The target was very short patch repair endonuclease, a bacterial protein.

Target sequence: MADIVSADVRSRMMSGIRGRNTKPELLLRKGLHRLGFRFRLHAPELPGKPDIVFPRYNAVLLAHGCFWHGHDCHLFKLPSTRQEFWQMKIERNRLVDARTMSALADLGWRVGVVWECALKGRTRLPFDDVLRTCADWLCNEAAGLEIAGE

Starting binder sequence: MRREISEEDLLMLRDMLRVPRKMLAKIIKMRRNGEGSEEELADRLEFVEIYFDRARDAAAEIIERYNQ

Co-folded model of the target and the binder:
């Protein structure tokens, strides 16, 4: 059935509604693999079971969803129902995140975080720039990295 | 043996879906009132997409636990 929007606008709207966008960690994995980096995906022995582990570089990358990790950005909006429950759940996650990062650092791992808002939405960065920043960080000696949307 | 889907799982999914539903209602109202630029409307639609994806991923995790 035809509607009042153009076929082009309708196509973008339908794509957005079905919206199966790639998860942040998958975007990073594919991009870094293309650049020649190799990594492990299953490291249950490490604190927090980090998303991407680079043993050669003594580094881990955490791909953080802005909602679940409580990032102060435009992609973080709590549901209006059961606000106390959600506030407590997100605060618990933030505390776990802090403990995980500390535990990884104590074991000698360099820890990098890439926030969802750096990869999606109106604050997203050029993806090649995100990949280059990650690659440069992997190849230098800096202890940490944090990439967020602008 | 599969485990039952908990009431908390269902409540969580319901809560998560309220965010994109409210944004979508706002987009519809803006369209009807001639408000917002094409860029602003597109940004809001992307927000809706991201939040639906979050709920879908949560549902997928619940389904995985239920089947294992």
């Amino acid at each position: 059935m035809a509607d009042i929007v153009s076929a082009d606008v309708r196509s973008r709207m339908m794509s957005g509604i079905r919206g199966r966008n790639t998860k942040p960690e998958l975007l990073l994995r594919k991009g870094l693999h293309r650049l020649g980096f190799r990594f492990r995906l299953h490291a249950p022995e490490l604190p927090g079971k980090p998303d991407i582990v680079f043993p050669r570089y003594n580094a881990v990358l955490l791909a953080h969803g802005c909602f679940w990790h409580g990032h102060d950005c435009h992609l973080f909006k709590l549901p209006s129902t059961r606000q106390e429950f959600w506030q407590m759940k997100i605060e618990r996650n933030r505390l776990v995140d802090a403990r995980t990062m500390s535990a990884l650092a104590d074991l000698g791992w360099r820890v990098g975080v890439v926030w969802e808002c750096a990869l999606k939405g109106r604050t997203r960065l050029p993806f090649d720039d995100v990949l280059r920043t990650c690659a440069d960080w992997l190849c230098n000696e800096a202890a940490g990295l944090e990439i967020a949307g602008e | 043996m599969r485990r039952e889907i908990s009431e908390e799982d269902l409540l969580m999914l319901r809560d998560m879906l309220r965010v994109p539903r409210k944004m979508l209602a706002k987009i519809i109202k803006m369209r009807r009132n001639g408000e917002g630029s094409e860029e602003e409307l597109a940004d809001r639609l992307e927000f809706v997409e991201i939040y639906f994806d979050r709920a879908r991923d949560a549902a997928a995790e619940i389904i995985e636990r239920y089947n294992q």

All structures and binding outcomes described here were predicted by computation, not measured.

## Step 1: Met30→Ala

Met30, in binder helix 1, had no stable contact with the target. Its mutation to alanine was predicted to improve binding, and the variant became the parent, the design on which further mutations were made. Ala30 made no contact either, while binder Tyr51 lost its packing and hydrogen bond with target Leu75. These changes did not explain the gain.

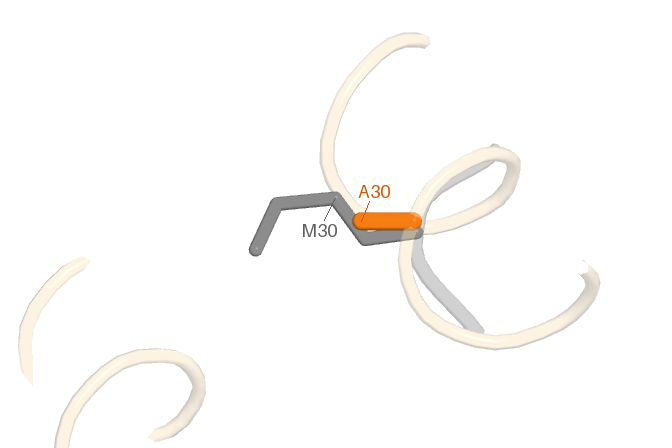
Met30→Ala, with the old binder superposed on the new pose (old side chain gray, new orange); target residues, blue in other close-ups, are too distant to appear. Only one of the repeated predictions is pictured each time, with dashes for its possible hydrogen bonds; the text counts only contacts that most of the models share.

## Step 2: Ile27→Val

This mutation shortened Ile27, another helix 1 residue without a lasting target contact. Predicted binding was weaker. Val27 remained off the interface, and binder Tyr51 regained its contacts with target Leu75. The cost may have arisen in the binder's own packing.

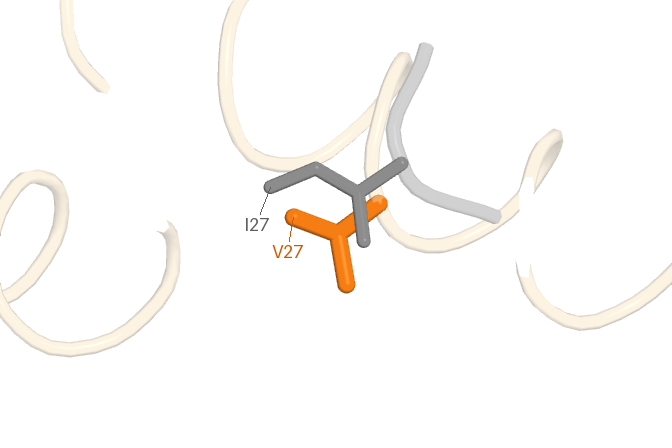
Ile27→Val, with no target residue near enough to show.

## Step 3: Val19→Leu

Val19 in helix 1 rested against target Lys77 and Pro79. Leucine here gave a much poorer predicted binder. It kept the Lys77 contact but lost Pro79, while binder Arg56 gained contacts with target Arg18. The site probably fitted compact, β-branched valine better than a longer side chain.

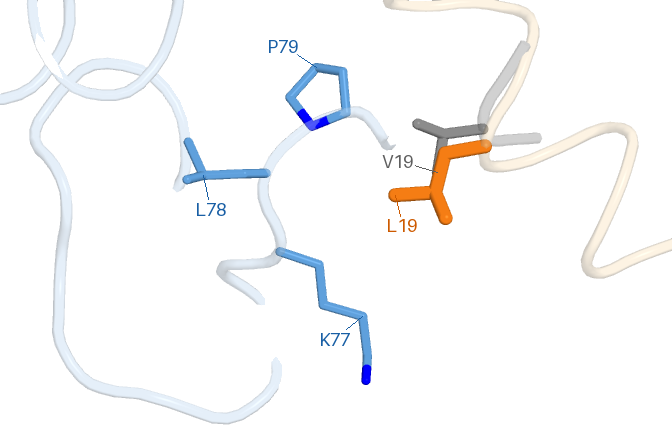
Val19→Leu beside target Lys77, Leu78 and Pro79.

## Step 4: Tyr51→Arg and Glu64→Arg

In helix 2, Tyr51 packed against target Phe67 and Lys77 and hydrogen-bonded to the Lys77 backbone; Glu64 had no regular partner. The pair was predicted to be very harmful. Arg51 kept the hydrogen bond but neither packing contact, and binder Val19 also lost target Lys77. Removal of the aromatic ring was a likely cause, although it was not tested alone.

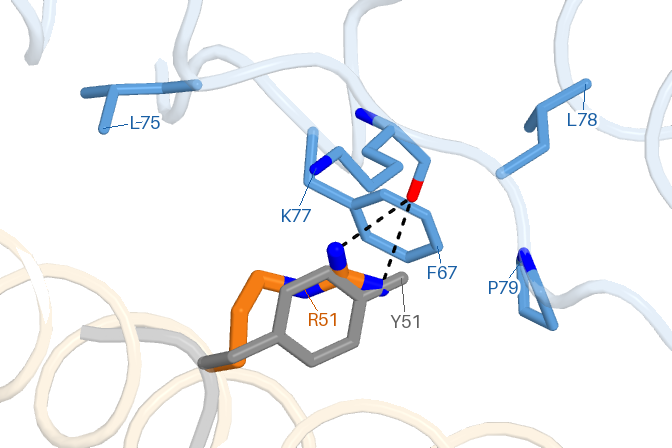
Tyr51→Arg among target Phe67, Leu75, Lys77 and Pro79.

## Step 5: Glu46→Asp

Glu46 in helix 2 formed a salt bridge with target Arg124 and lay against Gly121, hydrogen-bonding to its backbone. The aspartate variant was expected to be a weaker binder. Asp46 only grazed target Gly121, Arg122 and Arg124, suggesting that the shorter acid lacked the necessary reach.

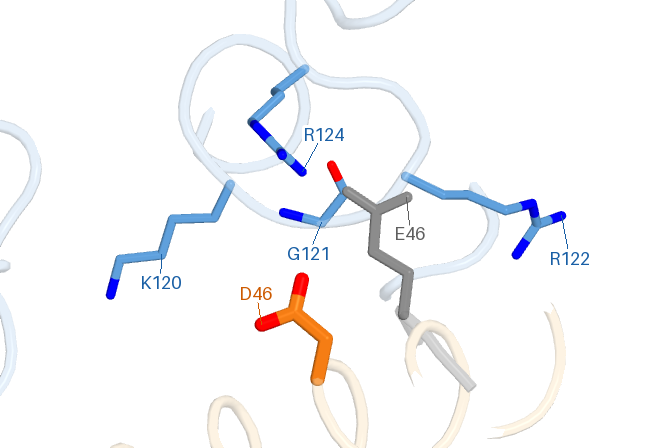
Glu46→Asp near target Gly121, Arg122 and Arg124.

## Step 6: Glu8→Leu

Glu8 in helix 1 made a salt bridge with target Arg82 and leaned on Phe85. Leucine was predicted to impair binding severely. The variant could not be placed reliably on the target, perhaps because a hydrophobic side chain could not replace the charge pairing.

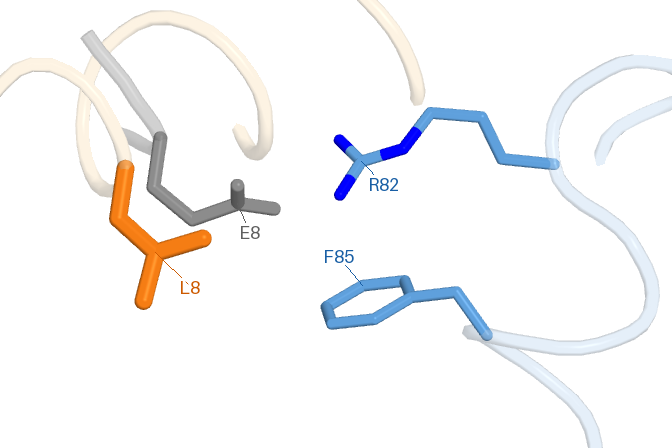
Glu8→Leu with target Arg82 and Phe85.

## Step 7: Asp15→Glu and Glu64→Gln

Asp15 in helix 1 hydrogen-bonded to target Thr81 and Trp86, paired with Arg82, and packed against Pro79 and Trp86. Binder Glu64 lay outside the interface. With both mutated, predicted binding was far weaker, and no dependable binding mode emerged. The longer Glu15 may have displaced the carboxylate from this network, though the two effects were not separated.

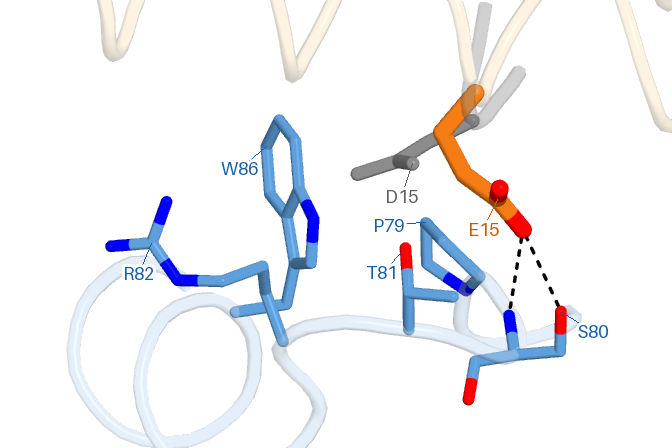
Asp15→Glu among target Pro79, Thr81, Arg82 and Trp86.

## Step 8: Asp53→Asn and Arg56→His

Both helix 2 residues faced target Asn21, which Arg56 packed against and Asp53 only brushed. The double mutant was a far poorer predicted binder. Asn53 remained marginal, His56 held no contact, and the binder shifted on the target. Losing arginine's reach or either charge could have been responsible.

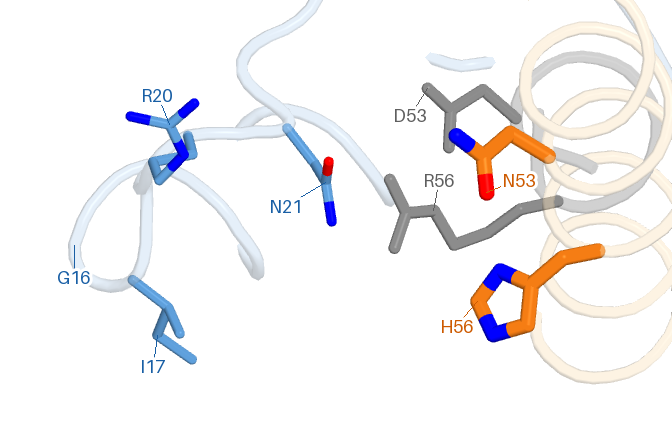
Asp53→Asn and Arg56→His near target Ile17, Arg20 and Asn21.

## Step 9: Phe47→Thr

Phe47 in helix 2 lay against target Leu75 and Lys77. Threonine was predicted to be harmful. It scarcely reached target His74 and Leu75, and binder Tyr51 exchanged its packing with target Phe67 for Leu75. The small polar side chain apparently could not cover this loop as the ring had.

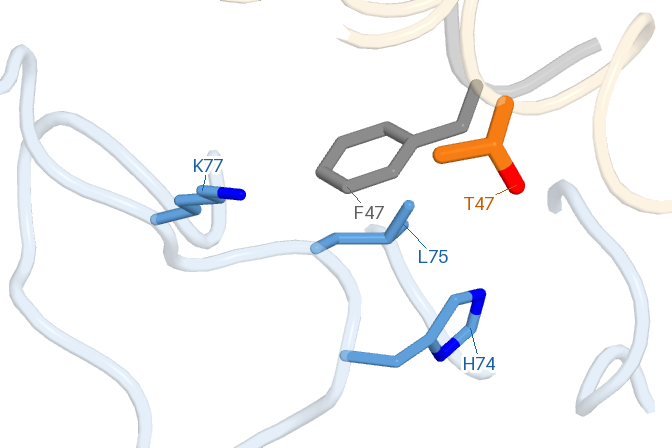
Phe47→Thr beside target His74, Leu75 and Lys77.

## Step 10: Glu8→Gln and Leu11→Arg

Binder Glu8 and Leu11 both engaged target Arg82, by salt bridge and packing respectively, and Glu8 also touched target Phe85. Mutating both was predicted to impair binding greatly. No trustworthy pose resulted. Removing a negative charge and adding a positive one plausibly repelled that arginine, but neither mutation was isolated.

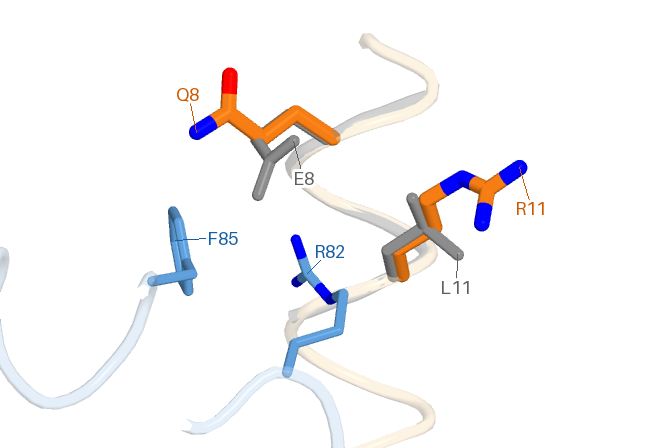
Glu8→Gln and Leu11→Arg, superposed on the parent's pose, with target Arg82 and Phe85.

## Step 11: Met12→Phe and Ala58→Lys

Met12 in helix 1 contacted target Trp86 and Lys89, while Ala58 in helix 2 just reached target Trp68. The variant was expected to be a much weaker binder. Phe12 met target Trp68, Phe85 and Trp86 but lost Lys89, and binder Lys58 found no stable partner. Either a rigid ring or a new charge may have suited this aromatic patch poorly.

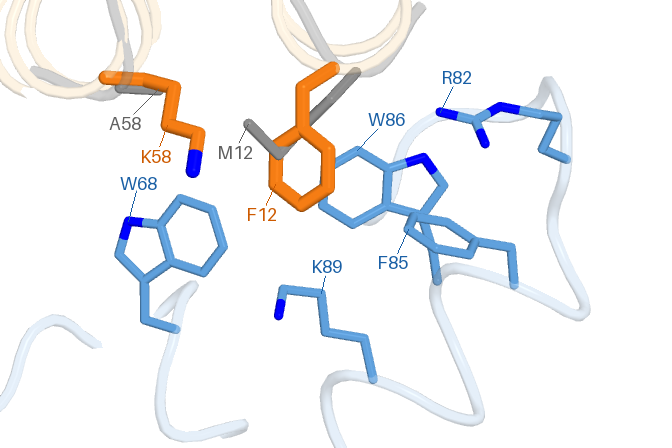
Met12→Phe and Ala58→Lys with target Trp68, Phe85, Trp86 and Lys89.

## Step 12: Met16→Ala

Met16 in helix 1 nestled against target Phe67, Trp68 and Trp86. Truncation to alanine was predicted to be highly harmful and left the binder's placement uncertain. The long, flexible methionine probably filled a hydrophobic space among these rings that a methyl group could not.

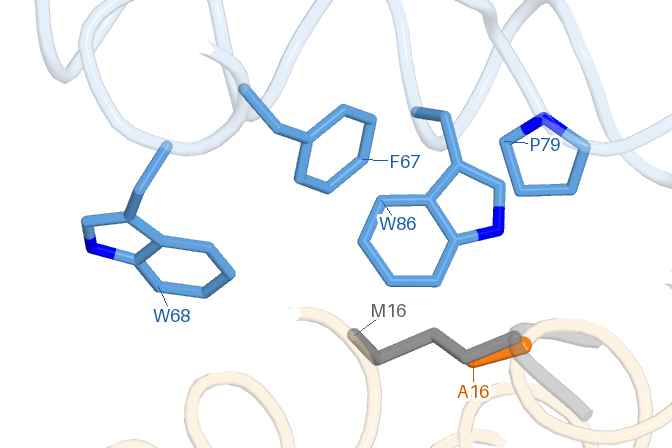
Met16→Ala among target Phe67, Trp68, Pro79 and Trp86.

## Step 13: Ala60→Glu and Glu64→Arg

Neither residue, both late in helix 2, consistently touched the target. The pair was predicted to be harmless but offered no gain, so the parent was retained. Glu60 only skimmed target Met14 and Arg18, consistent with a peripheral region tolerant of charge changes.

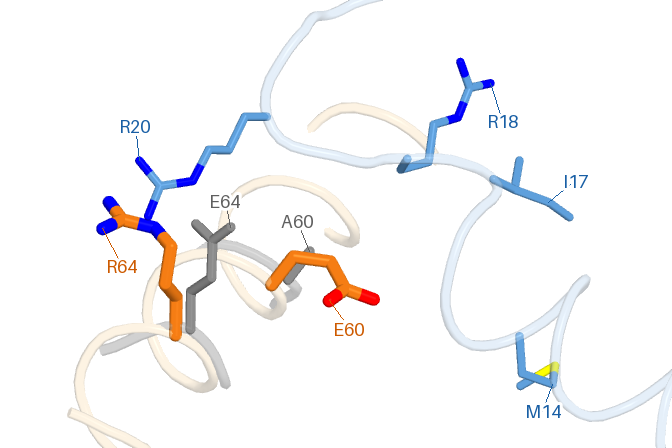
Ala60→Glu and Glu64→Arg with target Met14, Ile17, Arg18 and Arg20.

## Step 14: Leu11→Ala and Ile63→Phe

Binder Leu11 packed against target Arg82, whereas Ile63 in helix 2 had no persistent contact. Predicted binding was much weaker after both mutations. Ala11 hardly reached the arginine, and Phe63 stayed off the interface. Binder Phe47 and Tyr51 also lost packing with target Lys77 and Phe67, respectively. Reduced cover of the arginine was a plausible cause, though Phe63 may have contributed.

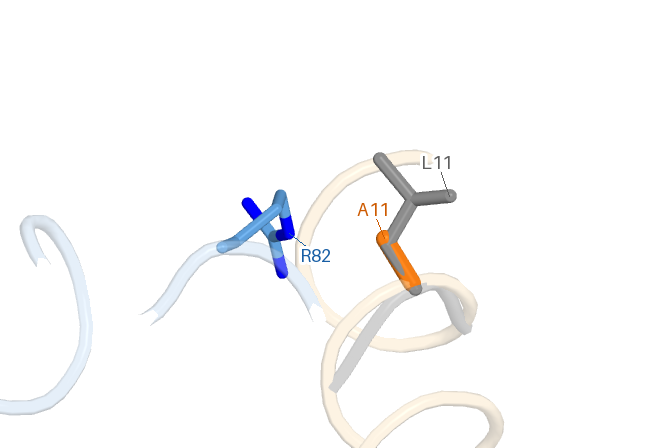
Leu11→Ala beside target Arg82.

## Step 15: Asp57→Leu and Glu64→Arg

In helix 2, Asp57 hydrogen-bonded to target Asn21, and Glu64 had no target partner. The variant was a much poorer predicted binder. Neither new residue held a contact, and binder Met16 lost target Phe67. Because Glu64→Arg appeared tolerated in step 13, losing the polar Asp57 was the likelier cause.

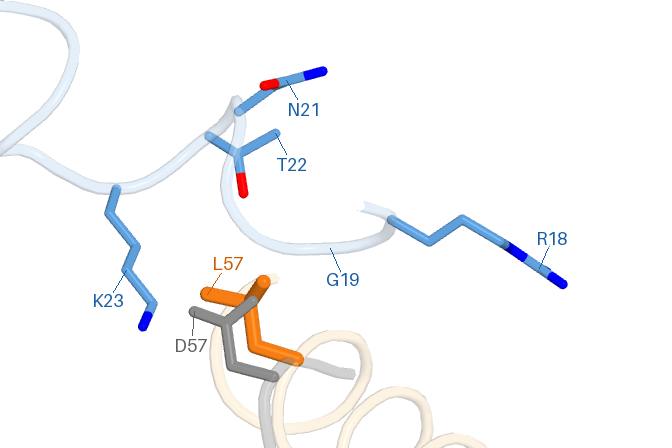
Asp57→Leu near target Asn21, Thr22 and Lys23.

## Step 16: Glu46→Asp and Arg54→Thr

Binder Glu46 engaged target Gly121 and Arg124. Arg54, also in helix 2, touched target Phe67, hydrogen-bonded to the Leu75 backbone and formed a salt bridge with Glu116. The pair was predicted to be helpful, and the variant became the parent. Asp46 kept only glancing contacts, while Thr54 gave up the polar interactions and packed against target Phe67 and Trp68. Since Glu46→Asp alone had been unfavorable, the gain pointed to Thr54, which perhaps fitted the aromatic patch better than a long, charged arginine.

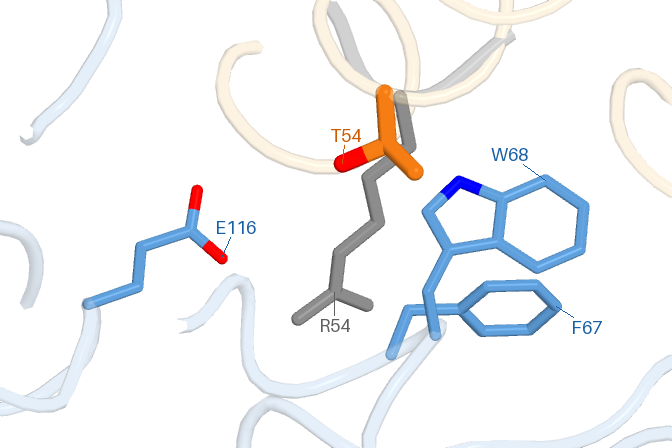
Arg54→Thr with target Phe67, Trp68 and Glu116, the old binder superposed on the new pose.

## Step 17: Lys26→Glu and Glu39→Arg

Lys26 in helix 1 and Glu39 in helix 2 lacked stable target contacts. Reversing both charges left predicted binding essentially unchanged, and the parent was kept. Neither replacement engaged the target, which probably explained the tolerance.

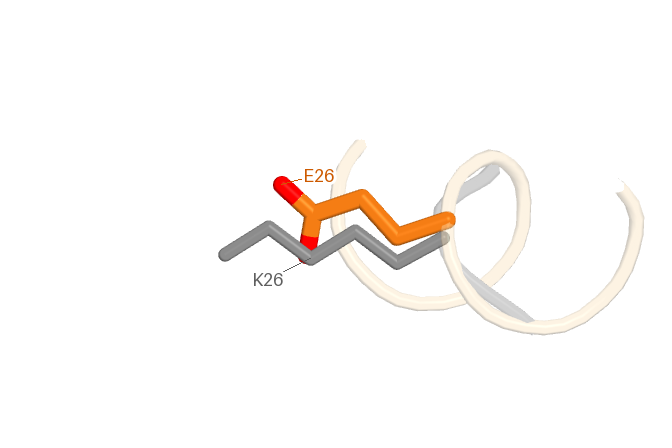
Lys26→Glu, with the old binder superposed on the new pose and no target residue within range.

## Final design and target preferences

The best design carried Met30→Ala, Glu46→Asp and Arg54→Thr. It was expected to be a much stronger binder than the starting design, and its interface was modelled with confidence.

Final binder sequence: MRREISEEDLLMLRDMLRVPRKMLAKIIKARRNGEGSEEELADRLDFVEIYFDTARDAAAEIIERYNQ

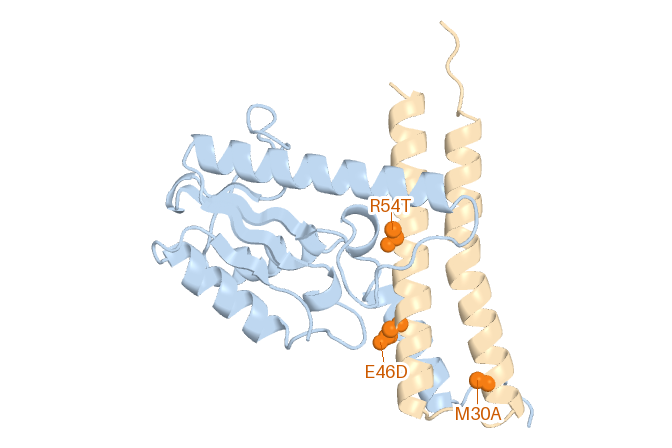
The final complex, with the target pale blue, the binder pale orange and the mutated side chains as orange spheres.

The predictions favored well-fitted, uncharged side chains against the target's aromatic patch of Phe67, Trp68, Phe85 and Trp86: flexible methionines at binder positions 12 and 16, an aromatic ring at 51 and a small threonine at 54. Along the target loop from Leu75 to Pro79, they favored compact valine at binder position 19 and phenylalanine at 47. Target Arg82 was best served by the binder's acidic Glu8 and Asp15, with Leu11 packed alongside. Polar binder residues Asp53, Arg56 and Asp57 suited the edge at target Asn21 and Lys23. Several of these preferences rested on paired mutations and were therefore less certain.

The predictions argued against removing acids or adding positive charge near target Arg82, shrinking binder Met16 or Phe47, and lengthening binder Asp15 or Val19. Asp46 was carried along with Thr54 but was unfavorable alone. Away from the interface, some charge changes were tolerated, yet binder positions 27 and 30 still mattered, with isoleucine and alanine favored, respectively.